A lone tryptophan, set in a helix near the end of the chain, marks the site addressed here on the POU-specific domain of human pituitary-specific positive transcription factor 1. The binder is an antibody Fv. Its residues carry the prefix HC (heavy chain) or LC (light chain), target residues carry none, and numbering is sequential along each chain. All structures and outcomes are computed rather than measured, with each effect judged by comparing predicted interfaces.

Target sequence: MDSPEIRELEKFANEFKVRRIKLGYTQTNVGEALAAVHGSEFSQTTICRFENLQLSFKNACKLKAILSKWLEEAE

Starting design: VH: QVQLVQSGAEVKKPGSSVKVSCKASGYTFSRYIIHWVRQAPGQGLEWIGVISAGLDLKAYNQKFKGRATITADKSTSTAYMELSSLRSEDTAVYYCARGGRPIPRPPGLMGVWGQGTLVTVSS VL: QIQLTQSPSSLSASVGDRVTITCSASSSVSYLYWYQQKPGKAPKAWIYKTSNLASGVPSRFSGSGSGTDYTLTISSLQPEDFATYYCQQSDGASYTFGGGTKVEIK

A model of the two together, with the target as the first chain:
């Protein structure tokens, strides 16, 4: 498994957690906000698993792209 | 001021498709969600779907999944709703409406509405 | 899918009357929204997050409720309040409207 993509994923997950907390948002808040425009795929559990690197590589990369855009809109 | 301007009325035959446009102005298009809602003559409001152009995310009322396609063009600040396989019961006024920003605890309010687009499906 | 049932479907009342419209959800919702629509016009945002009046809405309007049961109240009906009112909920990208309540002046 190529480690550069995994390292970038780990770095972003850590940065996302820090920035989410700085904005004052819980994992539930983020999950609910995304569910409002994409349905039940997003939940507190989804965000929790992303931050703890507990999603498959494929799903984590998909969610990273969405969360990156979400941070741009939220900040 | 925030404004949504929709394309003009259309008359369509059963089995065809219609694509309604909704041009937004007066705000940052990518930051707010856009809904599509329809209203058949003498009937109530029916939600079709929603899009966030900034997040590149959308959701549909299950009733329309497979027939409705909602898209957005950030470069022209325009949202689109296409409905295929038209039937006479699809005759309605179709509205676009701006919702909230997709941030935690966004208002679920559809705060600004387009003028509506009458789509008539007749043989 | 959360269903919203509005009651009554229509009513007739005199200027000055107190009017109450109900909206019942099939399961608990976080917030309820209300729209006013006059014939031939797009709906207008009226009440958001259950009890907050949208900009320009007269103070004779109020909203209340929680869980599954919500109301819109007009304390003293005016001729310009003649319209259809719709409730709406938005939990989990499940945006649904009530069937509407038509308010007519006697």
């Amino acid at each position: 498994m190529d480690s550069p993509e995994i390292r970038e994923l780990e770095k972003f997950a850590n940065e996302f957690k820090v920035r989410r907390i700085k904005l004052g948002y819980t994992q539930t808040n983020v999950g609910e906000a995304l569910a409002a425009v994409h349905g039940s795929e997003f939940s507190q559990t989804t965000i929790c698993r992303f931050e703890n690197l507990q999603l498959s590589f494929k799903n984590a990369c998909k969610l990273k792209a969405i969360l990156s855009k979400w941070l741009e809109e939220a900040e | 001021q925030v404004q949504l301007v929709q394309s003009g009325a259309e008359v369509k035959k059963p089995g065809s498709s219609v694509k309604v446009s909704c041009k937004a102005s007066g705000y940052t298009f990518s930051r707010y969600i856009i809904h599509w809602v329809r209203q058949a003559p003498g009937q109530g409001l029916e939600w079709i779907g929603v899009i966030s152009a900034g997040l590149d995310l959308k959701a549909y009322n299950q009733k329309f999944k497979g027939r409705a396609t909602i898209t957005a063009d950030k470069s022209t600040s325009t949202a689109y709703m296409e409905l295929s396989s038209l039937r006479s019961e699809d005759t309605a006024v179709y509205y676009c409406a701006r919702g909230g920003r997709p941030i935690p605890r966004p208002p679920g309010l559809m705060g600004v509405w387009g003028q509506g687009t009458l789509v008539t499906v007749s043989s | 899918q959360i269903q919203l049932t509005q009651s009554p479907s229509s009513l007739s009342a005199s200027v000055g009357d107190r009017v109450t419209i109900t909206c019942s959800a099939s399961s608990s919702v976080s917030y309820l929204y209300w729209y006013q629509q006059k014939p031939g016009k797009a709906p207008k945002a009226w009440i958001y997050k259950t009890s907050n009046l949208a900009s320009g809405v007269p103070s004779r309007f109020s909203g209340s409720g929680s869980g599954t049961d919500y109301t819109l109240t007009i304390s003293s009906l005016q001729p310009e309040d003649f319209a259809t009112y719709y409730c709406q909920q938005s939990d989990g990208a499940s945006y649904t409207f009530g069937g509407g309540t038509k308010v007519e002046i006697k």

In the starting model, HC I33, HC S52 and HC L57 gather around target V37, while HC K58 hydrogen-bonds to V37 and H38. HC L55 lies against K69 and the tryptophan, W70. CDR-H3 covers Y25, N29, W70, E73 and A74, HC R31 forms a salt bridge with E73, and LC Y95 hydrogen-bonds to the backbone of A36.

## Variant 1: HC 101 and 104

Two replacements in CDR-H3, R to N at position 101 and P to I at position 104, are predicted to impair binding severely. In the starting design, HC R101 hydrogen-bonds to the backbone of E73, and HC P104 rests against Y25, N29 and W70. The variant cannot be placed reliably on the target. Asparagine may lack the reach of arginine, or losing the proline may loosen the loop, but the two effects cannot be separated. Neither replacement is kept.

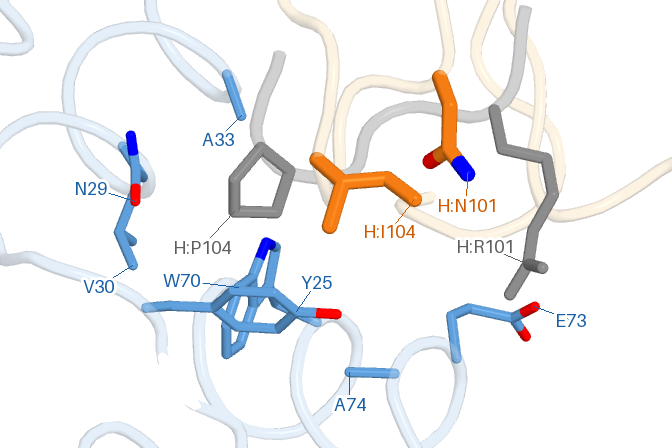
HC R to N at position 101 and P to I at position 104, with old side chains in gray, new ones in orange and target Y25, N29, W70 and E73 in blue. Dashes in these pictures mark polar contacts in a single prediction; the text follows the consensus of the predictions, so the two can differ.

## Variant 2: HC 50 and 102

The modelled interface deteriorates with HC V to Q at position 50 and P to V at position 102. HC V50 only grazes A36 and V37, whereas glutamine hydrogen-bonds to the backbone of both. HC position 102 trades a backbone hydrogen bond to W70 for packing against V37. Elsewhere, HC S30 gains a hydrogen bond to E73, and LC Y95 loses its bond to A36. Glutamine may compete with that tyrosine for the target backbone, although its effect is not isolated. The starting design stands.

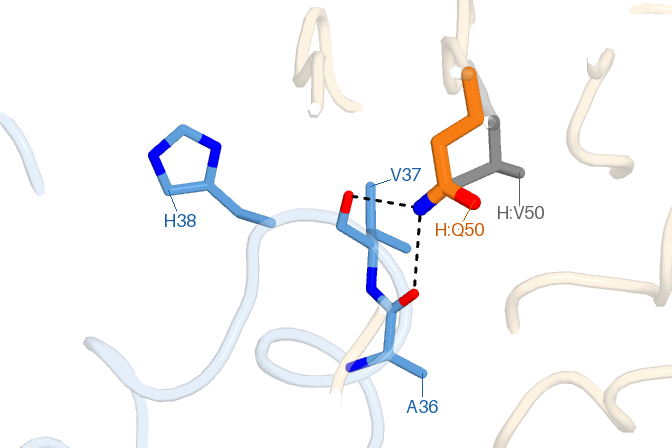
HC V to Q at position 50, beside target A36, V37 and H38.

## Variant 3: HC 30 and 33

Predicted binding is essentially unchanged by HC S to R at position 30 and I to L at position 33. Arginine forms a salt bridge with E73, which serine scarcely reaches, and leucine meets V37 as isoleucine does. New contacts join HC P106 to A33, LC G92 to S40 and LC A93 to V37, but HC S52 leaves V37 and HC K58 loses its bond to H38. Gains and losses appear to cancel, and the pair is not carried forward.

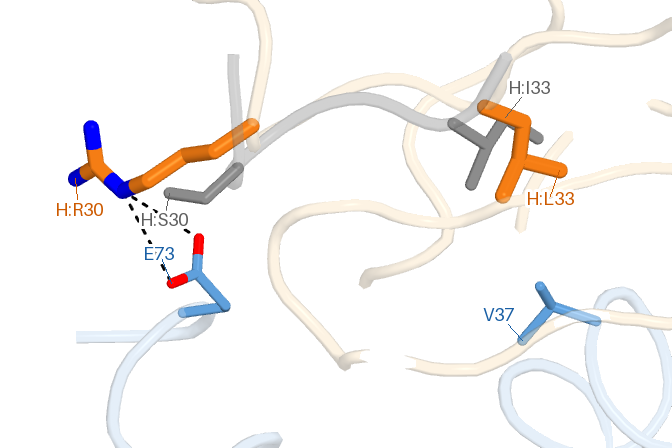
HC S to R at position 30 and I to L at position 33, with target V37 and E73.

## Variant 4: HC 57

A single replacement in CDR-H2, L to M at position 57, is expected to hurt. HC L57 sits among V37, H38 and I66, and with methionine the model finds no dependable arrangement of the complex. Both side chains are hydrophobic, so shape probably matters: branched leucine may fill this recess better than a longer, more flexible chain. Leucine stays.

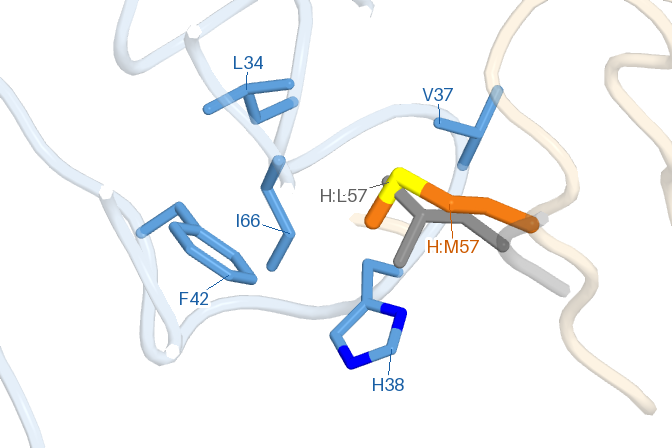
HC L to M at position 57, among target L34, V37, H38, F42 and I66.

## Variant 5: HC 58 and LC 93

Combining HC K to L at position 58 with LC A to T at position 93 is predicted to diminish binding greatly. Beforehand, the HC K58 backbone hydrogen-bonds to the V37 backbone and to H38, while LC A93 brushes A35, A36 and G39. The variant's placement is too uncertain to assign contacts. Branched threonine might crowd the end of the target helix, but the leucine could also be responsible. Both are discarded.

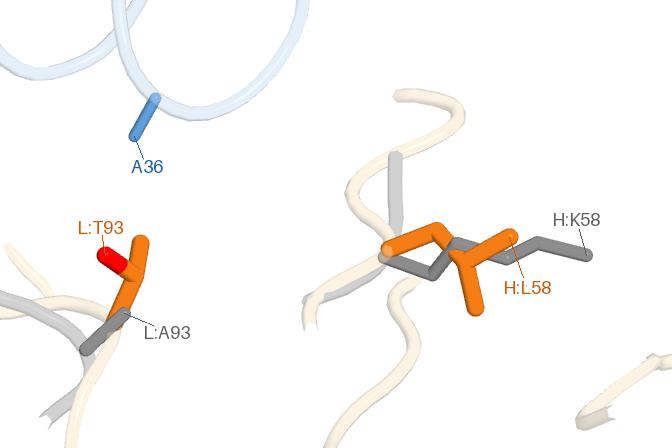
HC K to L at position 58 and LC A to T at position 93, near target A36, with the old binder laid onto the new pose.

## Variant 6: HC 102 and 103

With HC P to V at position 102 and I to V at position 103, the modelled interface improves markedly. HC position 102 gives up its backbone hydrogen bond to W70 and settles against E73. HC V103, though smaller than isoleucine, keeps E73 and A74 and also reaches Y25 and W70. Further along the loop, HC R105 and HC P106 now meet A33, and in CDR-H1, HC S30 hydrogen-bonds to E73.

These changes suggest that CDR-H3 seats more closely on the aromatic patch. Valine at HC position 102 also occurs in the unfavorable variant 2, so it does not ensure a gain, and neither replacement can be credited alone. This becomes the best design so far.

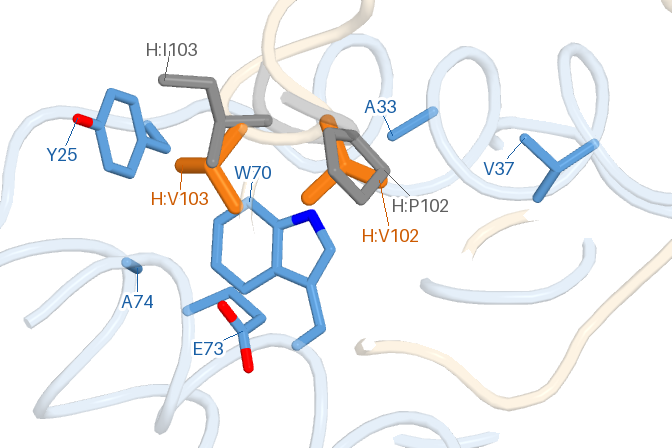
HC P to V at position 102 and I to V at position 103, with target Y25, A33, W70, E73 and A74.

## Variant 7: HC 58 and 109

HC K to T at position 58, together with L to F at position 109, leaves predicted binding about level. Threonine retains the backbone hydrogen bond to H38, though not the one to V37. Neither side chain at HC position 109 touches the target consistently. Variant 6 remains the best design so far.

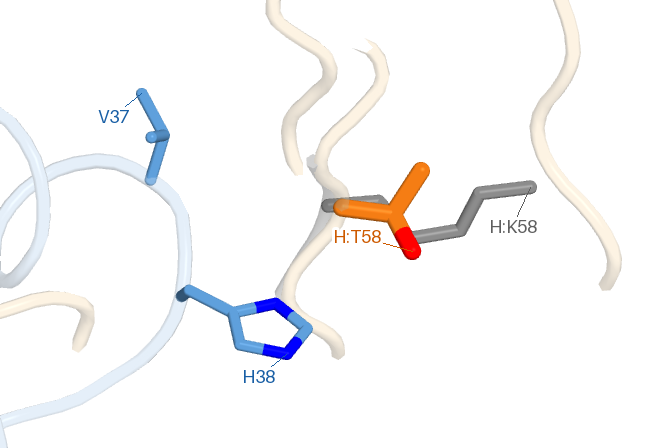
HC K to T at position 58, beside target V37 and H38.

## Variant 8: HC 31

In CDR-H1, R to K at position 31 is predicted to improve binding slightly. In the best design so far, HC R31 hydrogen-bonds to the backbone of E75 and no longer pairs with E73. Lysine engages E73 through both a salt bridge and a hydrogen bond to its backbone. Because the charge is conserved, the gain plausibly comes from a shorter side chain placing it better. The replacement is carried forward.

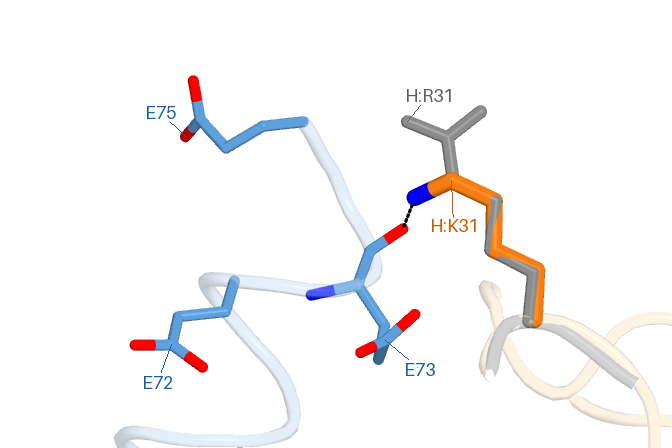
HC R to K at position 31, with target E72, E73 and E75.

## Variant 9: HC 58 and LC 32

No appreciable change in binding is expected from HC K to T at position 58 with LC L to I at position 32. Threonine preserves the bonds to V37 and H38, as befits contacts made by the main chain. LC position 32 has no lasting contact with the target in either form. A contact between HC D56 and K69, present in variant 8, disappears. The pair is not adopted.

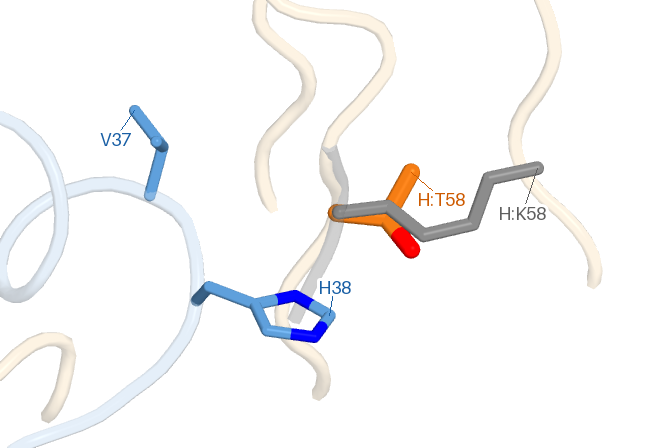
HC K to T at position 58, shown with target V37 and H38.

## Variant 10: HC 58 and 109

HC K to T at position 58 and L to F at position 109 recur, now alongside HC K31, and predicted binding is again about the same. The backbone bonds to V37 and H38 persist, and HC position 109 still makes no stable contact. HC A59 gains packing against V37, and LC A93 against A35 and G39, while HC D56 leaves K69. The added contacts bring no net benefit, so variant 8 is retained.

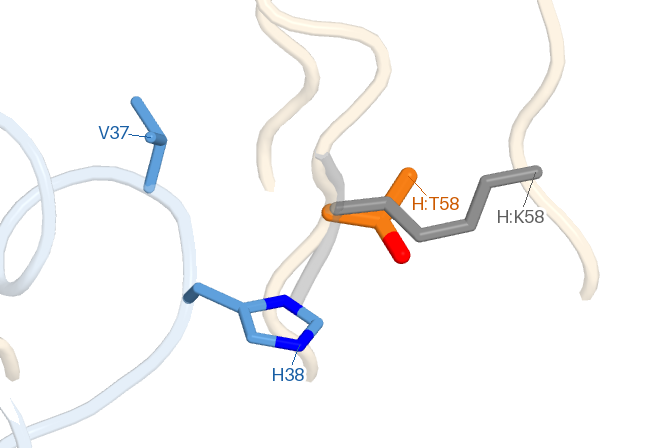
Target V37 and H38 next to HC K to T at position 58.

## Variant 11: HC 54 and LC 93

The modelled interface is neither clearly better nor worse after HC G to A at position 54 and LC A to S at position 93. HC G54 skims K69 and E73, and alanine makes firmer contact with E73. LC S93 keeps the backbone hydrogen bond that LC A93 by now makes with A35, but not its packing against A36. HC P104 gains a backbone bond to W70. Against this, HC S30 and HC K31 lose hydrogen bonds to E73, and HC D56 parts from K69. The exchange seems even, and neither replacement is kept.

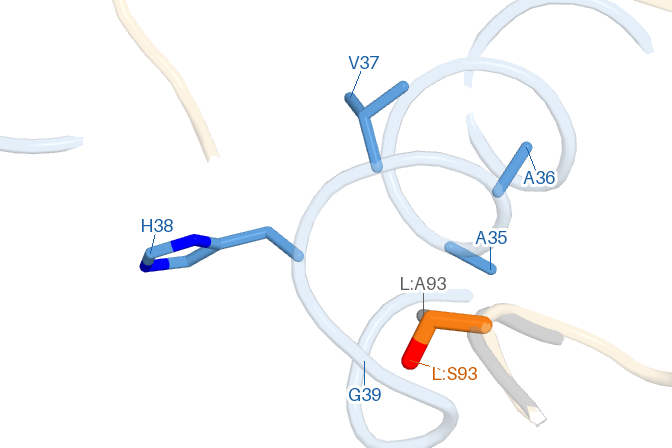
LC A to S at position 93, beside target residues A35 to G39.

## Variant 12: HC 33 and LC 93

Predicted binding is sharply reduced by HC I to M at position 33 with LC A to F at position 93. Before the change, HC I33 rests on V37, and LC A93 lies against A36 with its backbone bonded to A35. No trustworthy model of the new complex emerges. A phenyl ring may not fit where the backbones approach so closely, which would agree with variants 5 and 11, but methionine may also contribute. Both are dropped.

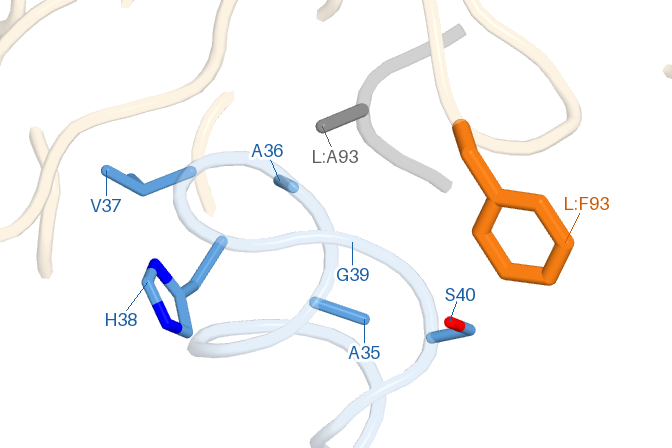
LC A to F at position 93, beside target residues A35 to S40.

## Variant 13: HC 58 and 107

Pairing HC K to T at position 58 with P to D at position 107 is expected to help slightly. The backbone bonds to V37 and H38 are unchanged, and HC position 107 has no persistent target contact before or after. HC K31 gains a hydrogen bond to the E75 backbone, while HC D56 and HC V102 lose their packing against K69 and E73, respectively. Since the other variants with HC T58 are neutral, aspartate may act indirectly through loop shape, but the contacts do not settle this. Both replacements are carried forward.

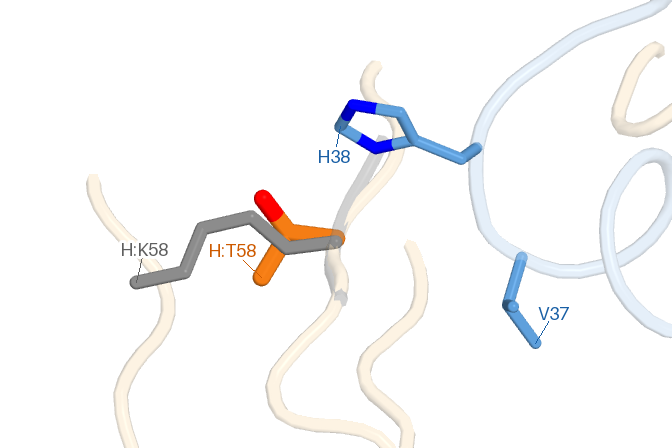
HC K to T at position 58, with target V37 and H38 alongside.

## Variant 14: HC 109 and LC 91

HC L to F at position 109 and LC D to S at position 91 are together predicted to boost binding slightly. Neither position engages the target steadily, before or after, so the contacts do not explain the gain. Both replacements are kept.

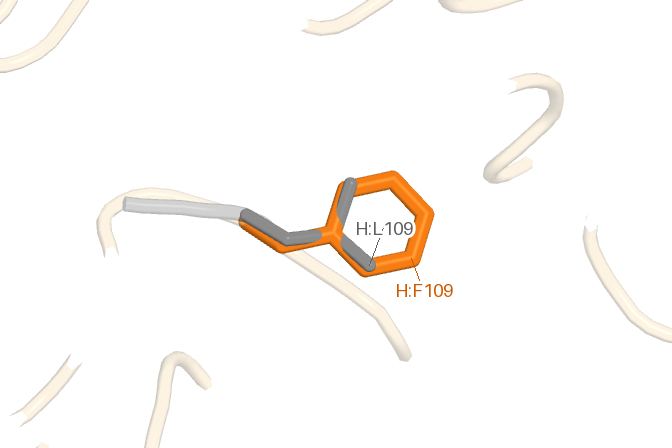
HC L to F at position 109, with no target residue close enough to be drawn.

## The resulting design

Variant 14 is the best design overall, and its predicted binding is far better than that of the starting design. It carries HC K31, HC T58, HC V102, HC V103, HC D107, HC F109 and LC S91, and its interface is modelled with confidence.

Final design: VH: QVQLVQSGAEVKKPGSSVKVSCKASGYTFSKYIIHWVRQAPGQGLEWIGVISAGLDLTAYNQKFKGRATITADKSTSTAYMELSSLRSEDTAVYYCARGGRVVPRPDGFMGVWGQGTLVTVSS VL: QIQLTQSPSSLSASVGDRVTITCSASSSVSYLYWYQQKPGKAPKAWIYKTSNLASGVPSRFSGSGSGTDYTLTISSLQPEDFATYYCQQSSGASYTFGGGTKVEIK

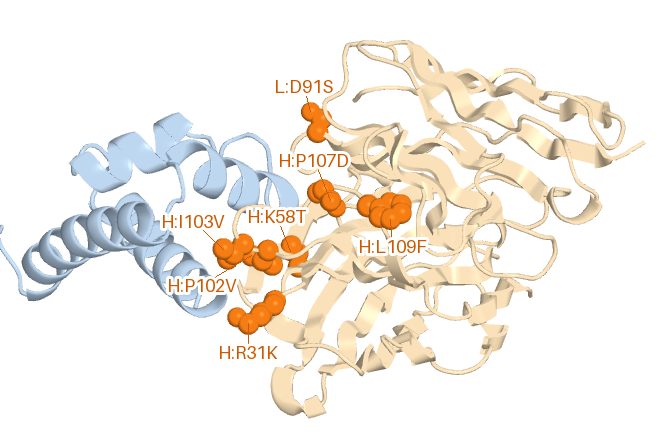
The whole final complex, with the target in pale blue, the binder in pale orange and side chains that differ from the start as orange spheres.

## What the predictions favor

The predictions favor compact hydrophobic side chains on two patches. Around W70 and Y25, these are HC V103, HC P104 and HC L55, with the largest gain coming from paired valines at HC positions 102 and 103. Around V37, branched residues suit HC positions 33 and 57. The stretch from A35 to H38 is held largely by hydrogen bonds, from the main chain of HC T58, HC A59 and LC A93 and from LC Y95. Either lysine or threonine serves at HC position 58.

Complementary charges complete the modelled site: HC K31 pairs with E73, HC D56 with K69 and HC R105 with E32. Lysine is slightly preferred to arginine at HC position 31, while the variant adding a salt bridge from HC position 30 shows no net gain.

The predictions disfavor methionine at HC position 57. Less certainly, because the evidence comes from paired replacements, they also argue against glutamine at HC position 50, replacing HC R101 and HC P104 together, and side chains larger than alanine or serine at LC position 93.